Interviewer: What surface of the target does this binder cover?

Designer: A helical face of an Hpt domain-containing protein from Gammaproteobacteria, where leucine, valine and methionine side chains lie among polar and acidic ones. The 73-residue minibinder meets it mainly with its first two helices. Every structure here is a computed model, and every verdict on binding is a prediction drawn from it, with nothing measured.

Interviewer: The target sequence is: MTSDQLLILPLLDKSVIQTMSNDVGADTCQQLSLLFIHELEQLLQKISLAIEQQQVSDVIDAVHILKNSAALYGAARLAWIASEIHEDTSYTTTELLQRSGDLVNIAQQTLFRYQAHFKDENKRKGFND

The starting binder is: MTKEERKRFLRLGVKISDKAKEILKEKYGIDDPEAKENALDYAFLYMFYYPDFEDDGIDEAAEEVVDKVLEMR

Backbone model:
Amino acid sequence: MTSDQLLILPLLDKSVIQTMSNDVGADTCQQLSLLFIHELEQLLQKISLAIEQQQVSDVIDAVHILKNSAALYGAARLAWIASEIHEDTSYTTTELLQRSGDLVNIAQQTLFRYQAHFKDENKRKGFND
Amino acid sequence: MTKEERKRFLRLGVKISDKAKEILKEKYGIDDPEAKENALDYAFLYMFYYPDFEDDGIDEAAEEVVDKVLEMR
């Protein structure tokens, strides 16, 4: 899949969030969504540092966790690129680190999109509002 | 992730959280809102690391969640 095909996938799929809310209740869905935002912030920092230090195994480990959480929350674009990096064994080290940079960019956009969607309810993070 | 896989994942995470909350309350007398929030959070973090998790592992997972809640207090 090319970079252009990634742009078809949403940063936030609202239908997945709505289905989650129906399945676990609105309060639980909100709490889990805030957990996703918090974990995405942490994983972004880990992945960015691992890229700078060229620590491929640390990138893969963090991307594995991110793949699972992004898929659950309907972050389809992020989930797709995380899955590509985690599961595609054909990458050289250089290609993997370069593609992980693309992942960081998509993850930053995803983070902003989710923060905007849940801003009034981001009480766990205590981020400077 | 398919719709059915997501639904199973959510159900298992909630079951782990509910079991952990039960243990915290009954064994340790812990029932405050922060502990309950942490139990839910840690249950789902556990599930992210073990996506092939099955129903028969809920009690062990709940004990891990309880241990984490107690550690962070």

Each design alters the best binder so far, the parent sequence. What happens with Met1→Trp/Phe48→Ser?

Designer: It is predicted to bind more weakly. At the binder's N-terminus, Trp1 keeps methionine's contacts with target Ala71 and Leu72 and adds Asn68. On helix 2, Ser48 retains a backbone hydrogen bond to target Asn68 but loses the ring's packing against Ser69, Leu72 and Tyr73. Either substitution could be responsible, and neither is kept.

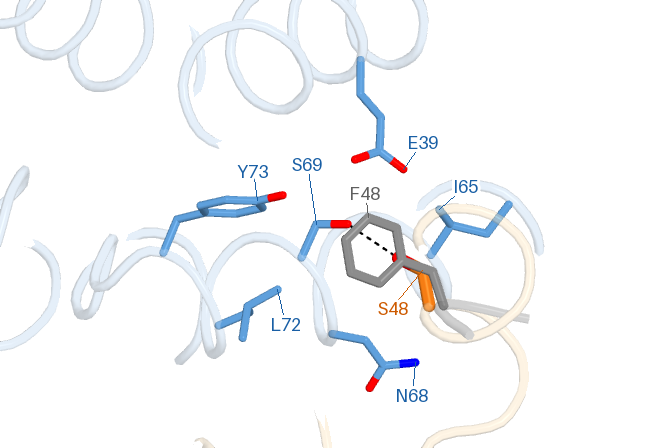
Binder Phe48→Ser, with the old side chain gray, the new one orange, and target residues including Asn68, Ser69, Leu72 and Tyr73 blue. Dashes in these pictures mark polar contacts in a single prediction; the text goes by what most predictions agree on, which may be fewer bonds.

Interviewer: What about Val14→Trp?

Designer: The predicted effect is strongly negative. Val14, on binder helix 1, only grazes target Val24, and with tryptophan there the binder has no reliable placement. The large ring may not fit, though that is an inference.

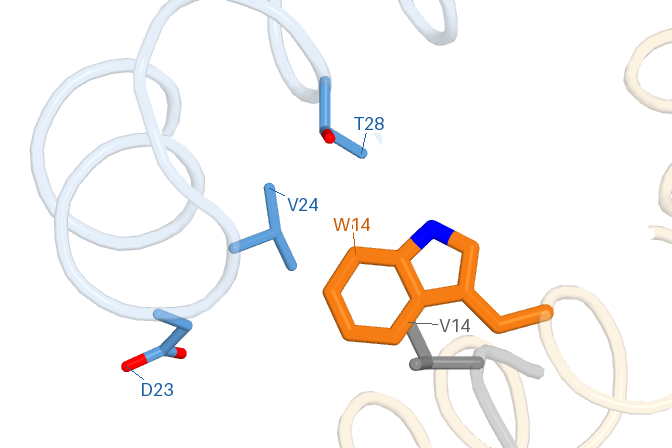
Binder Val14→Trp beside target Asp23, Val24 and Thr28.

Interviewer: How does Arg6→Val/Tyr49→Trp fare?

Designer: This design is predicted to bind far more weakly. In the parent sequence, Arg6 on helix 1 lies against target Val16 and Leu72 and hydrogen-bonds to the backbone of Ala71 and Leu72, while Tyr49 on helix 2 rests on target Ile65. Valine's side chain cannot form those bonds, and tryptophan adds bulk, but the modelled complex is too uncertain to show what either does.

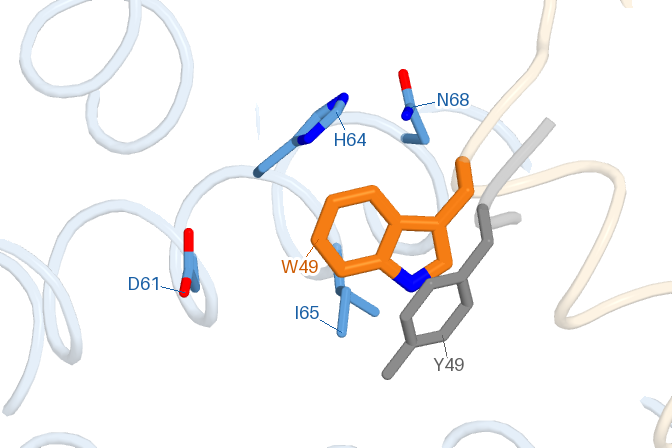
Binder Tyr49→Trp near target His64, Ile65 and Asn68.

Interviewer: And Arg6→Gln alone?

Designer: That is predicted to be harmful. Glutamine still touches target Leu72 and bonds to its backbone, but the Val16 contact and the Ala71 bond disappear. Arginine's longer reach and hydrogen-donating tip probably let it span this site more fully.

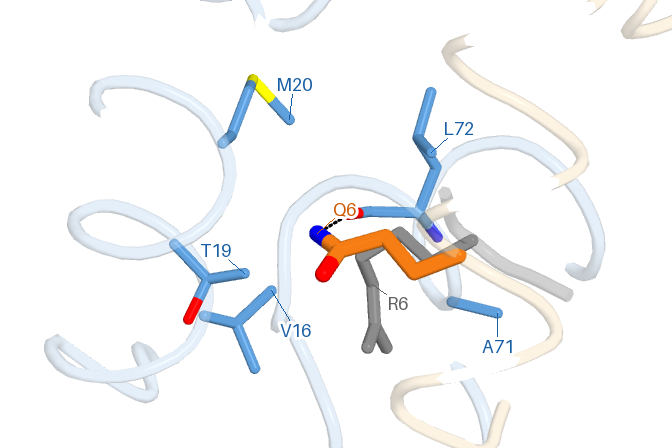
Binder Arg6→Gln with target Val16, Ala71 and Leu72.

Interviewer: What comes of Lys7→Arg/Leu10→Glu?

Designer: Much weaker predicted binding, with no dependable arrangement of the complex. On binder helix 1, Lys7 merely brushes target Asp23, whereas Leu10 nestles among target Met20, Val24 and Leu72. Burying a carboxylate in that greasy patch is the likelier problem, although the arginine cannot be cleared.

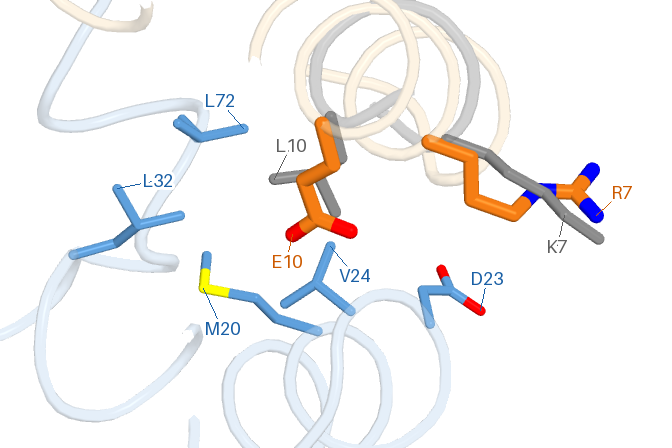
Binder Lys7→Arg/Leu10→Glu, overlaid on the parent's pose, with target Met20, Asp23, Val24 and Leu72.

Interviewer: And Leu10→Asp/Glu37→Gln?

Designer: The predicted effect is again strongly negative, and the binder's position is unresolved. In the parent sequence, Glu37 on helix 2 touches target Gln31 and makes a backbone hydrogen bond to it. Its replacement may contribute, but this design shares an acid at position 10 with the previous one, suggesting that the patch there disfavors negative charge.

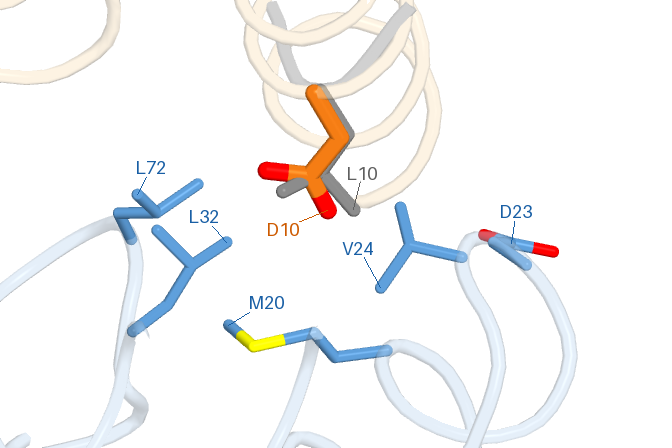
Binder Leu10→Asp, overlaid on the parent's pose, with target Met20, Val24 and Leu72.

Interviewer: What does Phe9→Ile do?

Designer: The binder is predicted to bind more weakly, so the starting sequence remains the parent. Either side chain at this helix 1 position contacts target Leu72, so the contacts alone do not explain it. Perhaps a flat ring covers that leucine better.

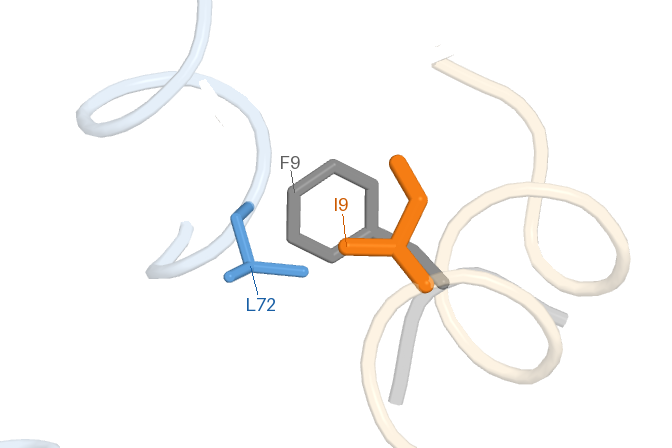
Binder Phe9→Ile next to target Leu72.

Interviewer: How about Asp41→Lys/Phe48→Ala?

Designer: This design is predicted to bind more tightly and becomes the parent sequence. On helix 2, Lys41 gives up aspartate's hydrogen bond to target Gln31 but stays against Leu35, which may suit its long hydrocarbon stem. Ala48 trades the ring's contacts for target Ile65 and keeps the backbone bond to Asn68.

Nearby, binder Tyr49 gains a backbone hydrogen bond to target His64. Binder Glu37 and Leu40 now reach target Leu35, while binder Leu45 leaves it and Glu37 loses its bond to Gln31. The helix seems to settle differently, but neither substitution can take sole credit.

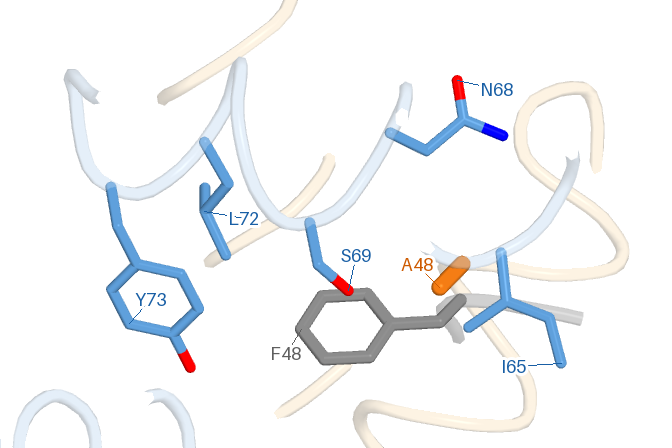
Binder Phe48→Ala with target Ile65, Asn68, Ser69, Leu72 and Tyr73.

Interviewer: From there, what about Ala48→Thr/Tyr49→Gln?

Designer: The pair is predicted to be harmful and is dropped. Thr48 only skims target Asn68, without alanine's backbone bond or Ile65 contact. Gln49 loses tyrosine's hold on target His64 and Ile65. Farther off, binder Leu10 parts from target Val24 and binder Glu37 from target Leu35, so disturbing this end may loosen the wider interface.

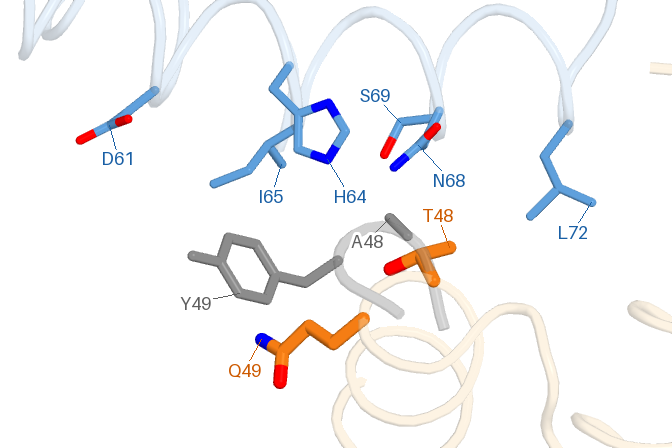
Binder Ala48→Thr/Tyr49→Gln near target His64, Ile65 and Asn68.

Interviewer: What is the outcome for Phe44→Met/Ala48→Leu?

Designer: It is predicted to bind much more weakly. Phe44, on binder helix 2, bridges target Leu32 and Leu72, whereas methionine meets Leu32 and Leu35. Leu48 touches target Asn68 and Ser69 but forfeits Ile65 and the backbone bond. Other helix 2 contacts with target Leu35 and Glu39 also go. Both replacements are hydrophobic, so shape probably matters at one or both positions.

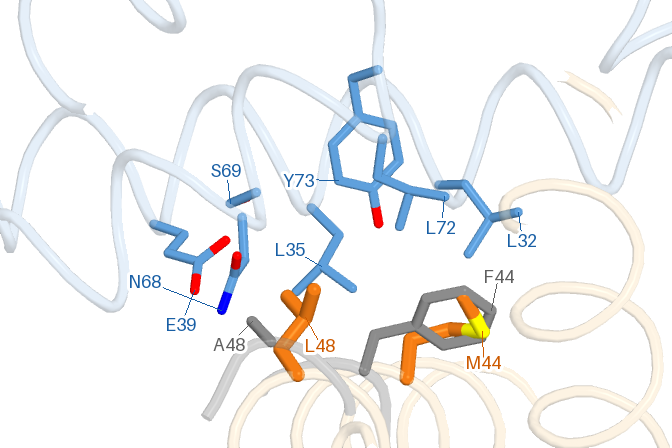
Binder Phe44→Met/Ala48→Leu with target Leu32, Leu35, Asn68, Ser69 and Leu72.

Interviewer: And Arg6→Trp?

Designer: That is predicted to be very harmful, and no trustworthy bound arrangement emerges. A rigid indole presumably cannot reproduce arginine's bonding to the target backbone at Ala71 and Leu72, a reading consistent with the valine and glutamine designs.

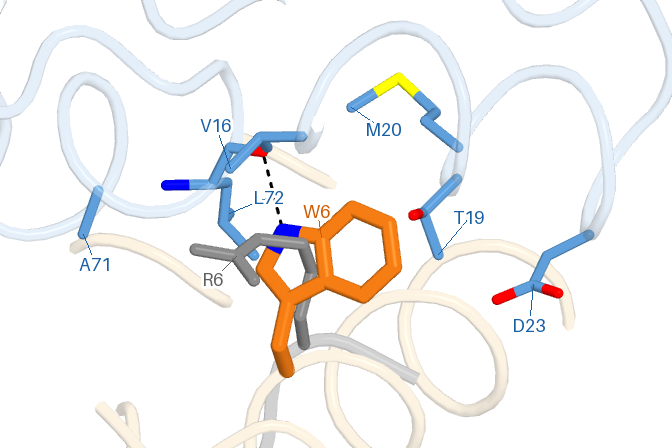
Binder Arg6→Trp with target Val16, Met20, Ala71 and Leu72.

Interviewer: What happens with Glu37→Ile?

Designer: The predicted effect is positive, and Ile37 joins the parent sequence. The contacts do not show why: glutamate rests against target Leu35, isoleucine hardly reaches it, and binder Ala48 slips off target Ile65. Removing a charge beside a hydrophobic residue might reduce the cost of shedding water.

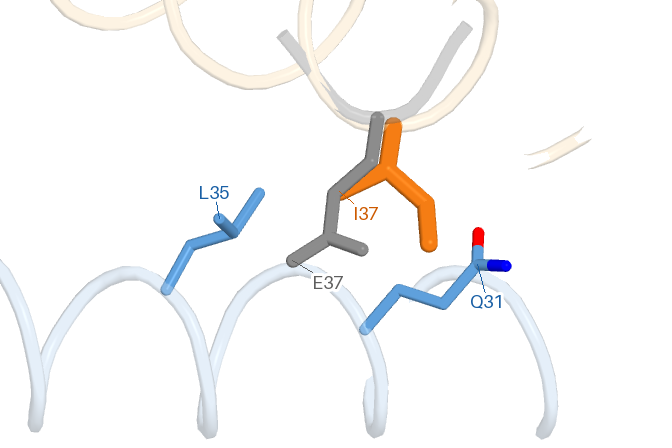
Binder Glu37→Ile beside target Gln31 and Leu35.

Interviewer: How does Glu34→Arg compare?

Designer: Predicted binding is about the same, and the parent sequence stays. Neither side chain at this helix 2 position makes lasting contact with the target, which probably explains why reversing the charge matters so little.

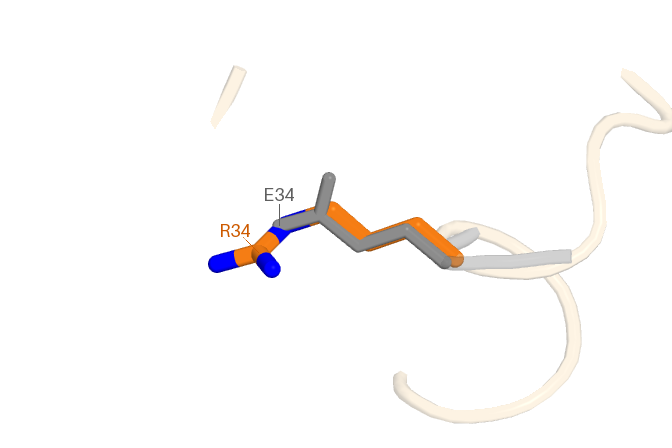
Binder Glu34→Arg, with no target residue close enough to draw.

Interviewer: What about Leu10→Val/Tyr49→Ile?

Designer: This one is predicted to bind far more weakly. The shorter Val10 loses target Leu72 and scarcely reaches Met20 and Val24. Ile49 keeps target Ile65 but loses the packing and backbone bond with His64. Binder Leu40 also shifts from target Leu35 to Thr28, and binder Leu45 leaves target Glu39. Smaller, branched side chains seem to underfill these sites, though their shares cannot be separated.

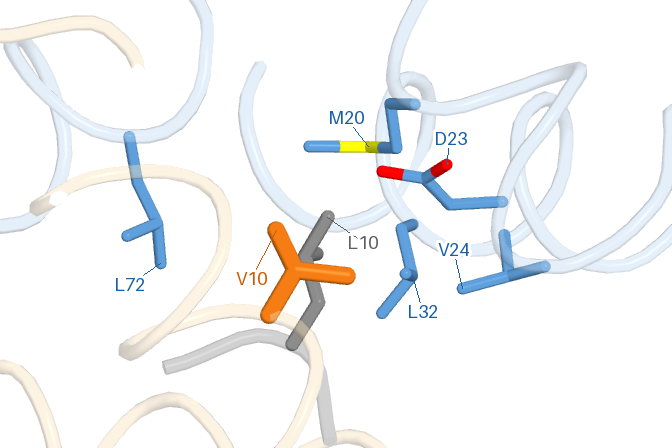
Binder Leu10→Val with target Met20, Val24 and Leu72.

Interviewer: And Gly57→Glu?

Designer: It is predicted to be harmless but brings no gain and is not kept. Position 57 lies on binder helix 3, where neither residue steadily engages the target.

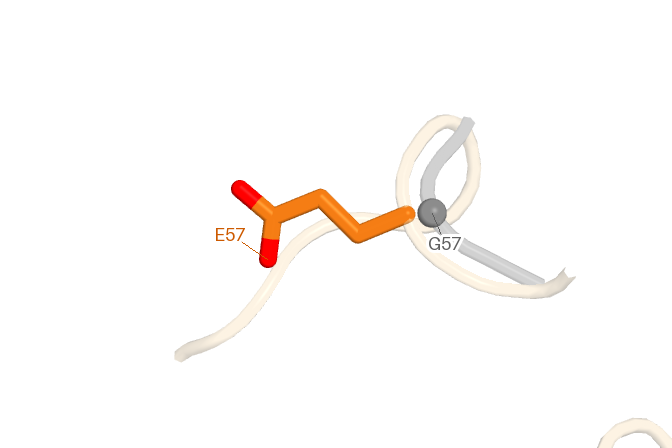
Binder Gly57→Glu, with no target residue near enough to show.

Interviewer: What does Val14→Leu/Lys36→Arg do?

Designer: The pair is predicted to be helpful, and both enter the parent sequence. Leu14 sits against target Val24, which valine only grazes, and binder Ala48 regains target Ile65. Position 36, on helix 2, has no persistent target contact before or after. Leucine is the more plausible contributor, adding reach without tryptophan's bulk, but no design isolates it.

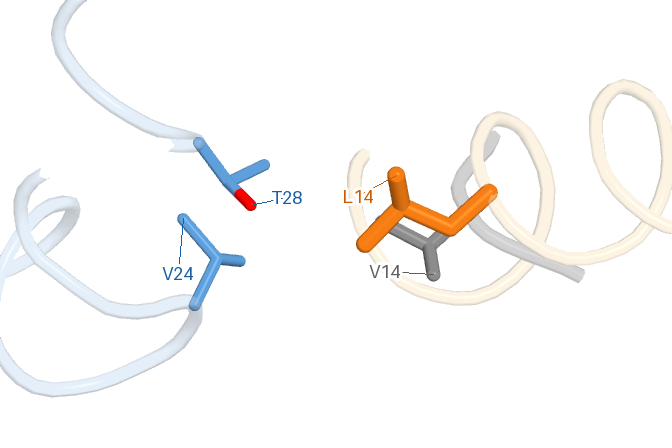
Binder Val14→Leu beside target Val24 and Thr28.

Interviewer: And Tyr46→His/Asp67→Glu?

Designer: The predicted effect is neutral, so neither is carried forward. These binder positions, on helices 2 and 3 respectively, form no stable target contacts in either version. Binder Ala48 loses target Ile65 again, apparently at little cost.

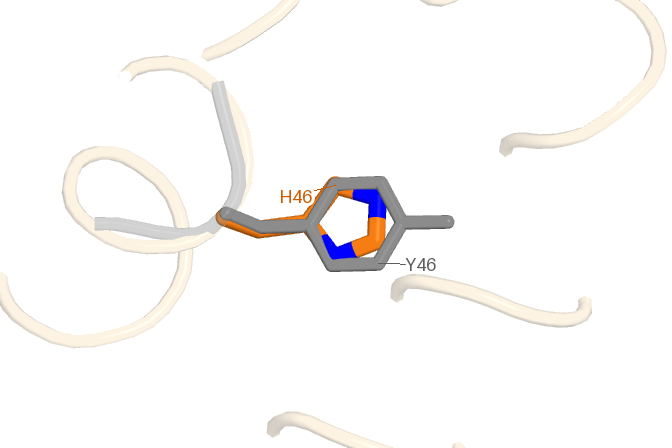
Binder Tyr46→His, with no target residue within drawing distance.

Interviewer: Which design is best overall?

Designer: The one carrying Val14→Leu/Lys36→Arg/Glu37→Ile/Asp41→Lys/Phe48→Ala. It is predicted to bind far more tightly than the start, with a confidently modelled interface.

Its sequence is: MTKEERKRFLRLGLKISDKAKEILKEKYGIDDPEARINALKYAFLYMAYYPDFEDDGIDEAAEEVVDKVLEMR

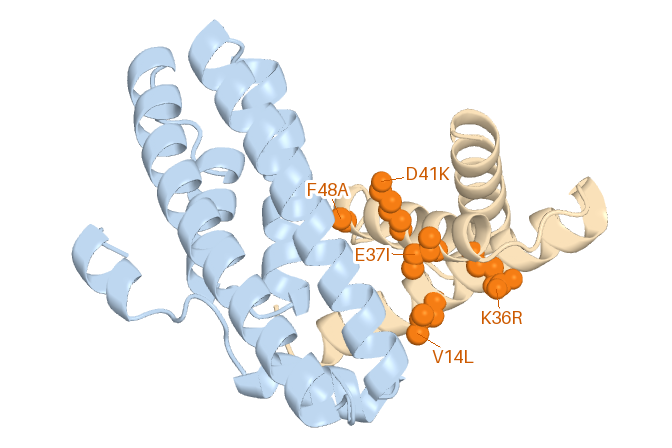
The whole final complex, with the target pale blue, the binder pale orange and the side chains that differ from the start as orange spheres.

Interviewer: So what does this target want from a binder?

Designer: The predictions favor well-fitted hydrophobic cover around target Leu72, with hydrogen bonds along its border. On binder helix 1, that means arginine at 6 to reach the target backbone, phenylalanine at 9, and leucine at 10 against target Met20, Val24 and Leu72. Leucine at 14 appears to extend that cover.

On helix 2, they favor Leu40 and Lys41 over target Leu35, Phe44 across target Leu32 and Leu72, a small alanine at 48 beside target Asn68, and Tyr49 against target His64 and Ile65. These preferences are less certain, since they rest on contacts and paired substitutions. At 37, isoleucine is favored over glutamate.

The predictions argue against replacing binder Arg6, putting an acid or a shorter side chain at 10, or placing tryptophan at 14, and they suggest caution in changing the rings at 9, 44 and 49. Substitutions at 34, 46, 57 and 67, outside the contact surface, leave predicted binding much the same.